Designing an antibody against a Bdellovibrionales addiction module antidote protein

Target, the antidote protein: MEQNKATKSYREGLIDRLRVSEELQLEHLSSALEDDMPDVFLLALRDVVEARGLARFAEEADLNREHLYRILSKDGNPKLDSFFKILKALGFSLSLKKAA

Starting antibody Fv: VH: QVQLVQSGSELKKPGASVKVSCKASGYTFDSQPINWVRQAPGQGLEWMGWIYVPHDYTTYAQGFTGRFVFSLDTSVSTAYLQISSLKAEDTAVYYCARKDYYIDSSSGELYGKAVWGQGTTVTVSS VL: DIQMTQSPSTLSASVGDRVTITCRASQSVSYKLAWYQQKPGKAPKLLIYKASILESGVPSRFSGSGSGTEFTLTISSLQPDDFATYYCQQTGNRPYTFGQGTKLEIK

Computed backbone of the complex, before any changes:
């Protein structure tokens, strides 16, 4: 037991909360999309994928695990088909909303 | 209810360093970048950059890529702005700010709310 | 960087007046434009985001319009509490630049 000094990282805590709340997953992703921040969105997507279990998720999405790590980084640029595979494996769909 | 509470005013000599704190309370410390904004006396607002808390990921506007460092201490829900080798031109009020988003469960619409710290005055004088 | 230019820089007006402040972007920011109010010694207060959406708790006399490169903040009937400096900020592309400000003074 190693919790006396809050040794658990902040991000590990976030991952734990995301794991148990699909509503939080959607909120995390949606807020990252709002301000035209594709790098932040890819990092938020990585958080959600990790919450689902990275190794199992890569298999479900039919993506190489190392490739998944690379495309879900601040410098990532996933191909559109990879992106749709990720969303499908998450159980999310896209809809378009007209801007102002 | 999220609040951002900043540390008190600082009076420094040229060449010194200062570390401004920005403590989040009342809501989770995650989900959105913490922005830093500068305002020199009698001047407008200037976006300095932000730090994305979950990943310790920083972005700096061009004029702030040297002596200015954003950092975090997640154990106390606090973001920091450190300015080294202080110059008289660094005299300003420094703000932290973030925007929190919520999804309305009935409509699915994304709702946002801005939160600003009260500002920290840093005065650099010889 | 996207340059944000506000006009006028200073505006004198009386209580009850209709006031209009404009903000022009050097390139399109779509609808990603915010308006802030700032009083001396205080942090900026968000009034409007996404060009036209009123922040919670902001009086309905404030309104925003525009998209792309041209944006307008309107105060339909000026109140004593509205004398302040107003800033626009684009949030479409980093760096998220502010306009230079418009000081609204009592006549």
């Amino acid at each position: 037991m190693e919790q006396n000094k809050a040794t658990k990282s902040y991000r590990e805590g976030l991952i734990d909360r995301l794991r148990v709340s699909e509503e939080l997953q959607l909120e995390h992703l949606s807020s990252a999309l709002e301000d035209d921040m594709p790098d932040v969105f890819l990092l938020a997507l990585r958080d959600v994928v990790e919450a689902r279990g990275l190794a199992r998720f890569a298999e479900e999405a039919d993506l190489n695990r190392e490739h998944l790590y690379r495309i879900l980084s601040k410098d990532g640029n996933p191909k559109l088909d990879s992106f749709f595979k990720i969303l499908k494996a998450l159980g999310f769909s896209l809809s378009l909303k007209k801007a102002a | 209810q999220v609040q951002l509470v900043q540390s008190g005013s600082e009076l420094k000599k040229p060449g010194a360093s200062v570390k401004v704190s920005c403590k989040a309370s009342g809501y989770t410390f995650d989900s959105q970048p913490i922005n830093w904004v500068r305002q020199a006396p009698g001047q407008g607002l200037e976006w300095m950059g932000w730090i994305y808390v979950p990943h310790d990921y920083t972005t700096y506007a061009q004029g702030f890529t040297g002596r200015f460092v954003f950092s975090l201490d997640t154990s106390v829900s606090t973001a920091y702005l450190q300015i080294s080798s202080l110059k008289a031109e660094d005299t300003a009020v420094y703000y932290c700010a973030r925007k929190d988003y919520y999804i309305d469960s009935s409509s699915g619409e994304l709702y946002g709310k801005a939160v600003w710290g009260q500002g920290t005055t840093v005065t650099v004088s010889s | 960087d996207i340059q944000m230019t506000q006009s006028p820089s200073t505006l004198s007006a009386s209580v009850g007046d209709r006031v209009t402040i404009t903000c022009r972007a050097s390139q399109s920011v779509s609808y990603k434009l915010a308006w802030y109010q700032q009083k001396p010694g205080k942090a900026p207060k968000l009034l409007i985001y996404k060009a036209s959406i009123l922040e919670s708790g902001v009086p309905s006399r404030f309104s925003g319009s525009g998209s792309g490169t041209e944006f307008t903040l309107t105060i339909s009937s000026l109140q004593p509490d509205d004398f302040a400096t107003y800033y626009c900020q684009q949030t479409g592309n980093r760096p998220y630049t502010f306009g230079q400000g418009t000081k609204l003074e009592i006549k």

Antibody residues carry H: (heavy) or L: (light) and are numbered sequentially along each chain; unprefixed residues are the target's. The site combines hydrophobic helix surfaces (Tyr10, Leu14, Val40, Leu43) with an acidic stretch (Glu34, Asp35, Asp36, Asp39). All structures and effects on binding are computed, not measured. Each round modifies the incumbent, the best design so far.

Round 1. H:Phe29 and H:Val53 rest against Tyr10, L:Arg94 pairs with Asp39, and H:Tyr27 has no lasting contact. What does H:Y27L/H:F29M/H:V53D/L:R94P do?

Prediction: Binding is greatly reduced, and no reliable complex emerges. Lost charge pairing and a carboxylate beside Tyr10 are plausible causes, but cannot be separated. The starting design stays.

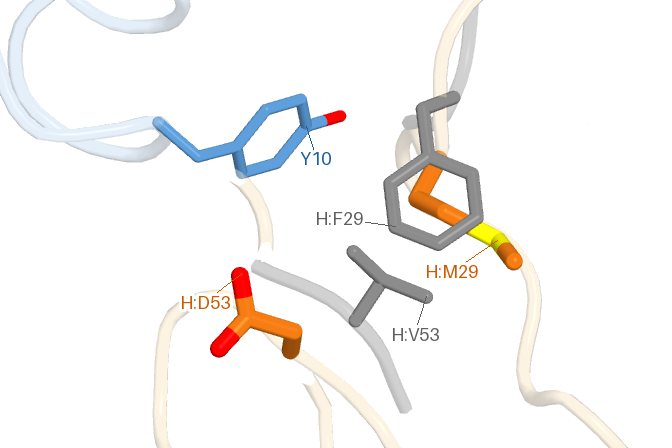
H:V53D/H:F29M near Tyr10, with old side chains gray, new ones orange and target residues blue. Each close-up shows one of several predicted models, with close polar atoms joined by dashes; the text follows the consensus of the predictions, so the two can differ.

Round 2. H:Gln32 hydrogen-bonds to Ser31 and L:Tyr96 to the Asp35 backbone, while L:Arg94 pairs with Asp39. How does H:Q32N/L:R94Y/L:Y96N fare?

Prediction: This is expected to be a much weaker binder and is dropped. Its placement is uncertain, perhaps because several polar links are disturbed together.

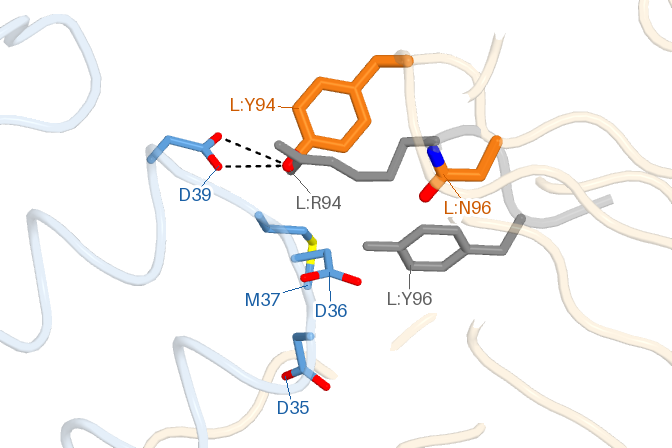
L:R94Y/L:Y96N beside Asp35, Asp36, Met37 and Asp39.

Round 3. L:Ile53, in CDR-L2, makes no consistent target contact. Does L:I53N matter?

Prediction: Binding is essentially unchanged, and the incumbent stays. Asparagine finds no partner either, which probably explains the tolerance.

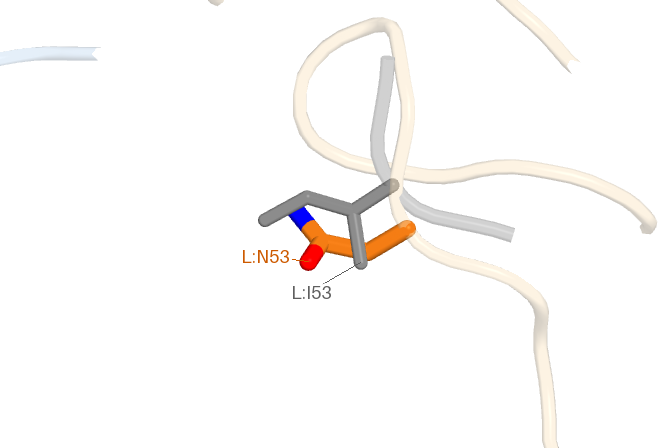
L:I53N, with no target residue close enough to draw.

Round 4. H:Ser31, in CDR-H1, only grazes the target's His28 and Ser31. What follows from H:S31V?

Prediction: The effect is about neutral, so serine stays. Valine reaches Tyr10, Leu14 and His28, but rearranged hydrogen bonds around Asp35 may offset that packing.

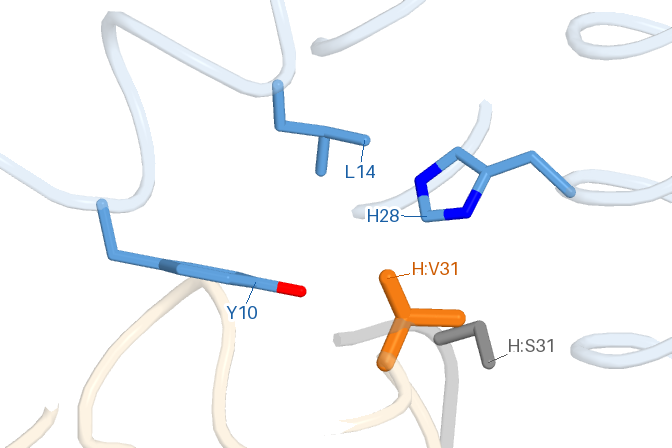
H:S31V with Tyr10, Leu14 and His28.

Round 5. H:Phe29 meets Tyr10 through packing and a backbone hydrogen bond. What happens when H:F29Y adds a hydroxyl?

Prediction: Binding is about the same, and the substitution is not kept. Tyrosine lies against Leu24 and His28 instead, hydrogen-bonding to the latter in an apparently even trade.

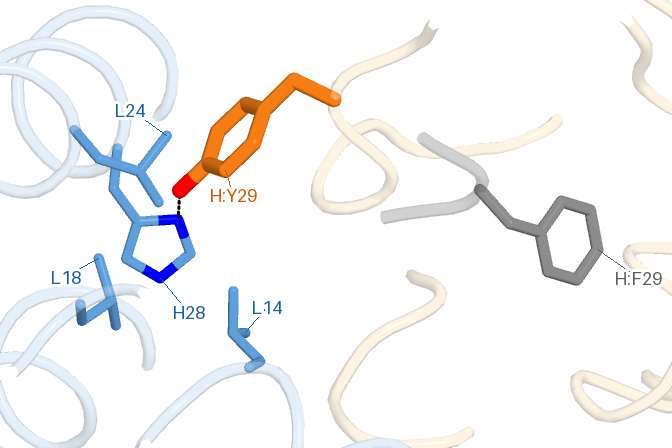
H:F29Y near Leu24 and His28, with the old binder overlaid on the new pose.

Round 6. H:Pro33, in CDR-H1, sits against Met37. How does H:P33V compare?

Prediction: The substitution is computed to be favorable and enters the incumbent. Valine has no lasting target contact, but L:Lys32 gains a salt bridge to Asp36 and L:Arg94 another to Asp35. The benefit may be indirect, with charge pairing outweighing hydrogen bonds lost elsewhere.

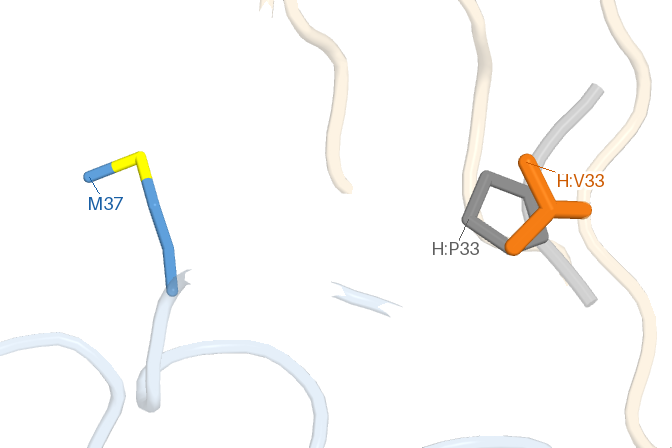
H:P33V beside Met37.

Round 7. H:Tyr102, in CDR-H3, just brushes Glu27. What does removing its side chain with H:Y102G do?

Prediction: Binding is roughly unchanged, and tyrosine stays. Glycine also brushes Glu27, suggesting the ring contributes little.

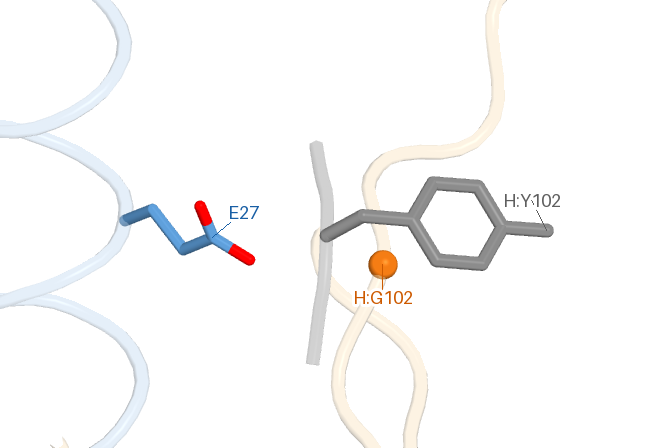
H:Y102G beside Glu27.

Round 8. H:Tyr52, in CDR-H2, covers Val40 and Leu43. What is the effect of H:Y52W?

Prediction: Binding is reduced, so tyrosine remains. Tryptophan additionally reaches Ala44, but H:His55 loses its hydrogen bond to the Leu43 backbone and H:Tyr57 loses touch with Leu43. The larger ring may displace its neighbours.

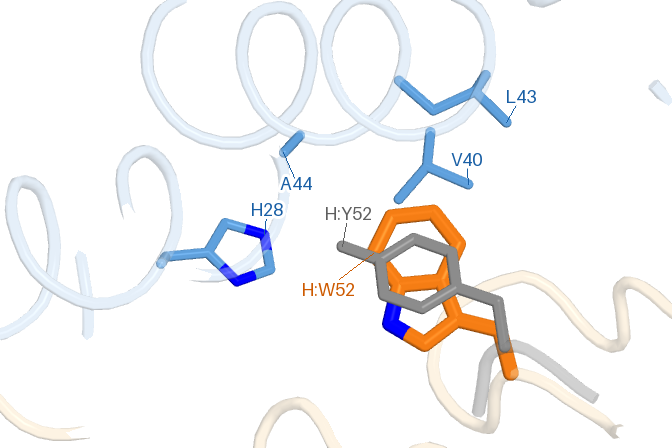
H:Y52W with Val40, Leu43 and Ala44.

Round 9. What if H:Y52L puts leucine over Val40 and Leu43 instead?

Prediction: The effect is strongly negative, and the variant, which has no dependable pose, is discarded. Hydrophobicity alone seems insufficient; this patch may need a ring of about tyrosine's size.

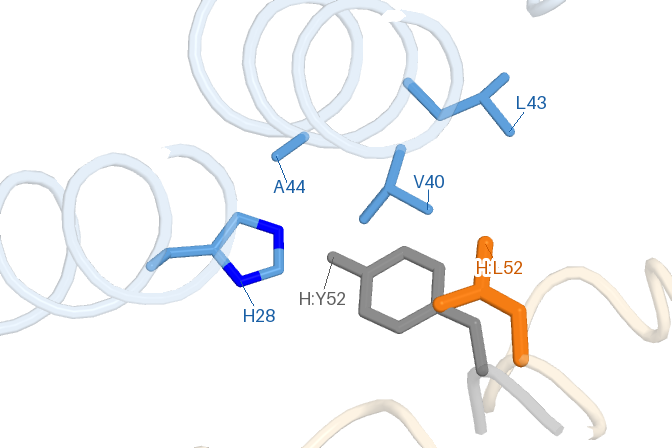
H:Y52L with Val40, Leu43 and Ala44.

Round 10. In CDR-H3, H:Ile103 contacts Leu26 and Glu27, while H:Tyr111 and H:Ala114 lack stable target partners. What comes of H:I103L/H:Y111K/H:A114L?

Prediction: The set is computed to be unfavorable and is dropped. The antibody shifts, H:Leu103 sits off the target, and L:Arg94 releases Asp35 and Met37. A reshaped loop could be responsible, though no single substitution can be blamed.

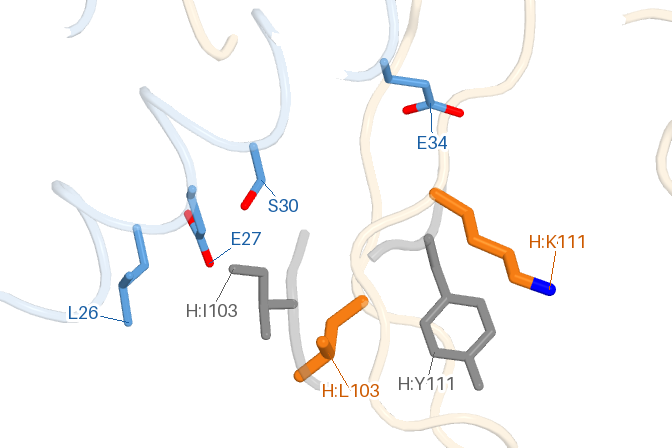
H:I103L/H:Y111K with Leu26, Glu27, Ser30 and Glu34.

Round 11. H:His55 hydrogen-bonds to Asp47 and the Leu43 backbone, H:Tyr57 bonds to Asp39, and H:Tyr101 lies against Ser31 and Glu34. How does H:H55F/H:Y57S/H:Y101M perform?

Prediction: Binding is sharply reduced, leaving the incumbent in place. No trustworthy structure results, but phenylalanine cannot supply histidine's hydrogen bonds, and serine probably lacks tyrosine's reach.

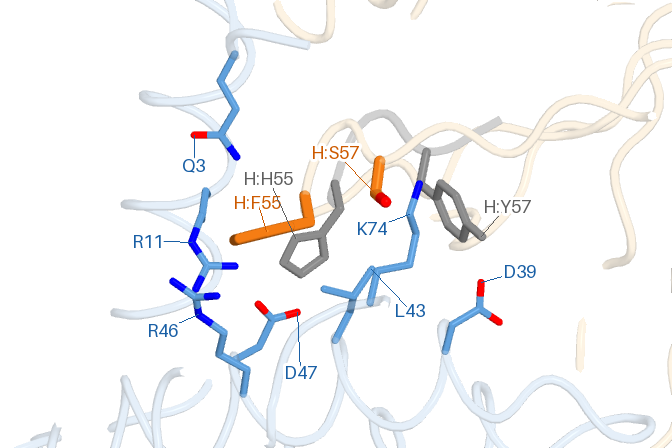
H:H55F/H:Y57S near Asp39, Leu43 and Asp47.

Round 12. H:Ser31 now hydrogen-bonds to His28, H:Ile103 contacts Leu26 and Glu27, and H:Val33 and H:Gly112 have no regular target partners. What about H:S31V/H:V33I/H:I103L/H:G112S?

Prediction: This is expected to be a stronger binder and becomes the incumbent. H:Val31 bonds through its backbone to Tyr10, and H:Ile33 touches Asp35. H:Leu103 keeps isoleucine's contacts and adds a backbone hydrogen bond to Glu27. The loops may fit better jointly, since H:S31V alone was neutral and H:I103L also appeared in an unfavorable set.

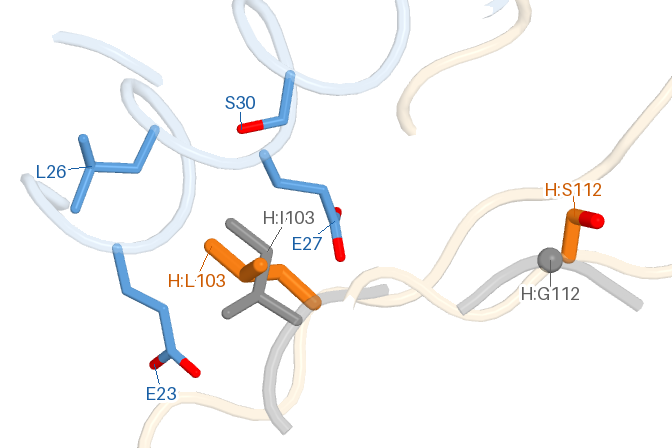
H:I103L/H:G112S with Glu23, Leu26, Glu27 and Ser30.

Round 13. H:Gln32, in CDR-H1, now hydrogen-bonds to His28. What does H:Q32Y bring?

Prediction: It is predicted to diminish binding, so glutamine stays. Tyrosine makes no persistent contact, suggesting that a flexible amide suits this spot better than a bulky ring.

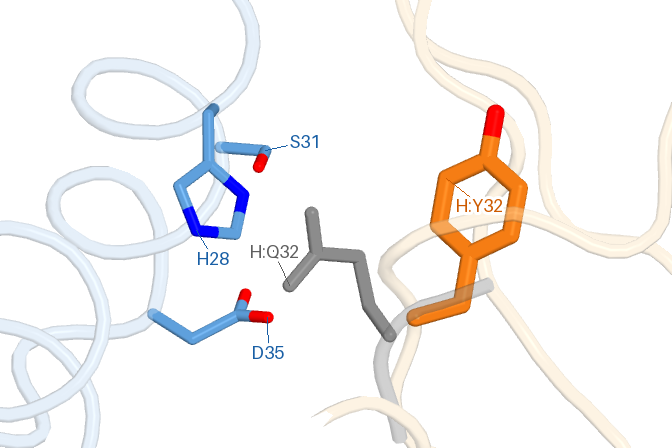
H:Q32Y with target His28, Ser31 and Asp35.

Round 14. L:Ser30 in CDR-L1, and L:Thr91 and L:Asn93 in CDR-L3, have no firm hold on the target. Where does L:S30D/L:T91D/L:N93T lead?

Prediction: Binding is improved, and all three are carried forward. L:Asp30 meets Ala99 and Ala100, hydrogen-bonding to the latter's backbone, while L:Asp91 only skims Glu34. L:Thr93 and the L:Gly92 backbone both bond to Asp36. Together these links may outweigh the lost salt bridge between L:Lys50 and Glu34.

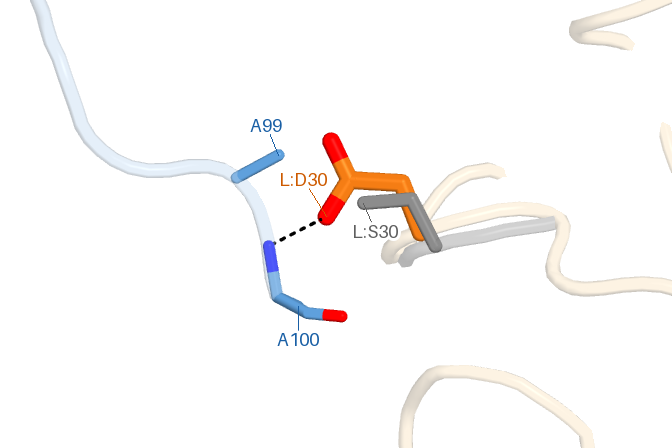
L:S30D beside Ala99 and Ala100, with the old binder overlaid on the new pose.

Round 15. H:Tyr52 covers Val40 and Leu43, and H:Leu110 touches Ser30, Ser31 and Glu34. L:Thr93 bonds to Asp36, and L:Arg94 pairs with Asp35 and Asp39. What results from H:Y52F/H:L110M/L:T93R/L:R94I?

Prediction: The set is computed to be highly unfavorable and is rejected. The heavy-chain replacements preserve most packing, but L:Arg93 finds no partner and L:Ile94 retains only Met37. Losing the polar grip on the acidic stretch is the likeliest cause.

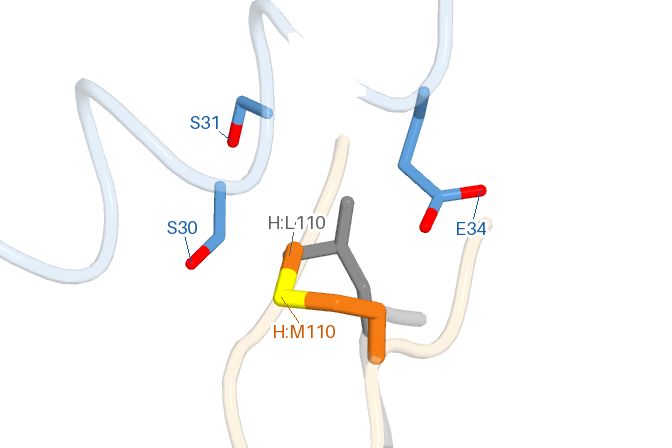
H:L110M with target Ser30, Ser31 and Glu34.

The best design comes from round 14 and is expected to be a far stronger binder than the start. It carries H:S31V/H:P33I/H:I103L/H:G112S and L:S30D/L:T91D/L:N93T.

Final sequence: VH: QVQLVQSGSELKKPGASVKVSCKASGYTFDVQIINWVRQAPGQGLEWMGWIYVPHDYTTYAQGFTGRFVFSLDTSVSTAYLQISSLKAEDTAVYYCARKDYYLDSSSGELYSKAVWGQGTTVTVSS VL: DIQMTQSPSTLSASVGDRVTITCRASQSVDYKLAWYQQKPGKAPKLLIYKASILESGVPSRFSGSGSGTEFTLTISSLQPDDFATYYCQQDGTRPYTFGQGTKLEIK

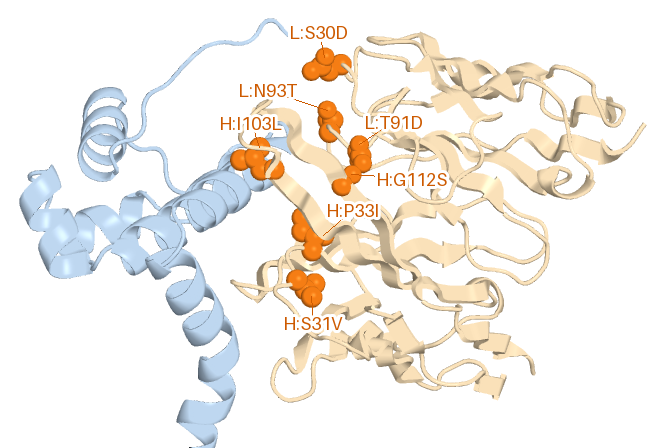
The final complex, with the target pale blue, the binder pale orange and side chains that differ from the start as orange spheres.

The predictions favor a binder that covers Val40 and Leu43 with H:Tyr52, supported by hydrogen-bonding rings at H:His55 and H:Tyr57. They favor aliphatic side chains at H:Val53 against Tyr10, H:Leu103 against Leu26, and H:Ile33, plus an amide at H:Gln32 for His28. The acidic stretch appears best served by positive L:Arg94 and small, polar L:Thr93, while L:Asp30 reaches the Ala100 backbone. Much of this rests on grouped substitutions. The predictions argue against tryptophan or leucine in place of H:Tyr52, tyrosine in place of H:Gln32, and replacing L:Arg94, whose loss, always alongside other changes, accompanies a large computed setback every time.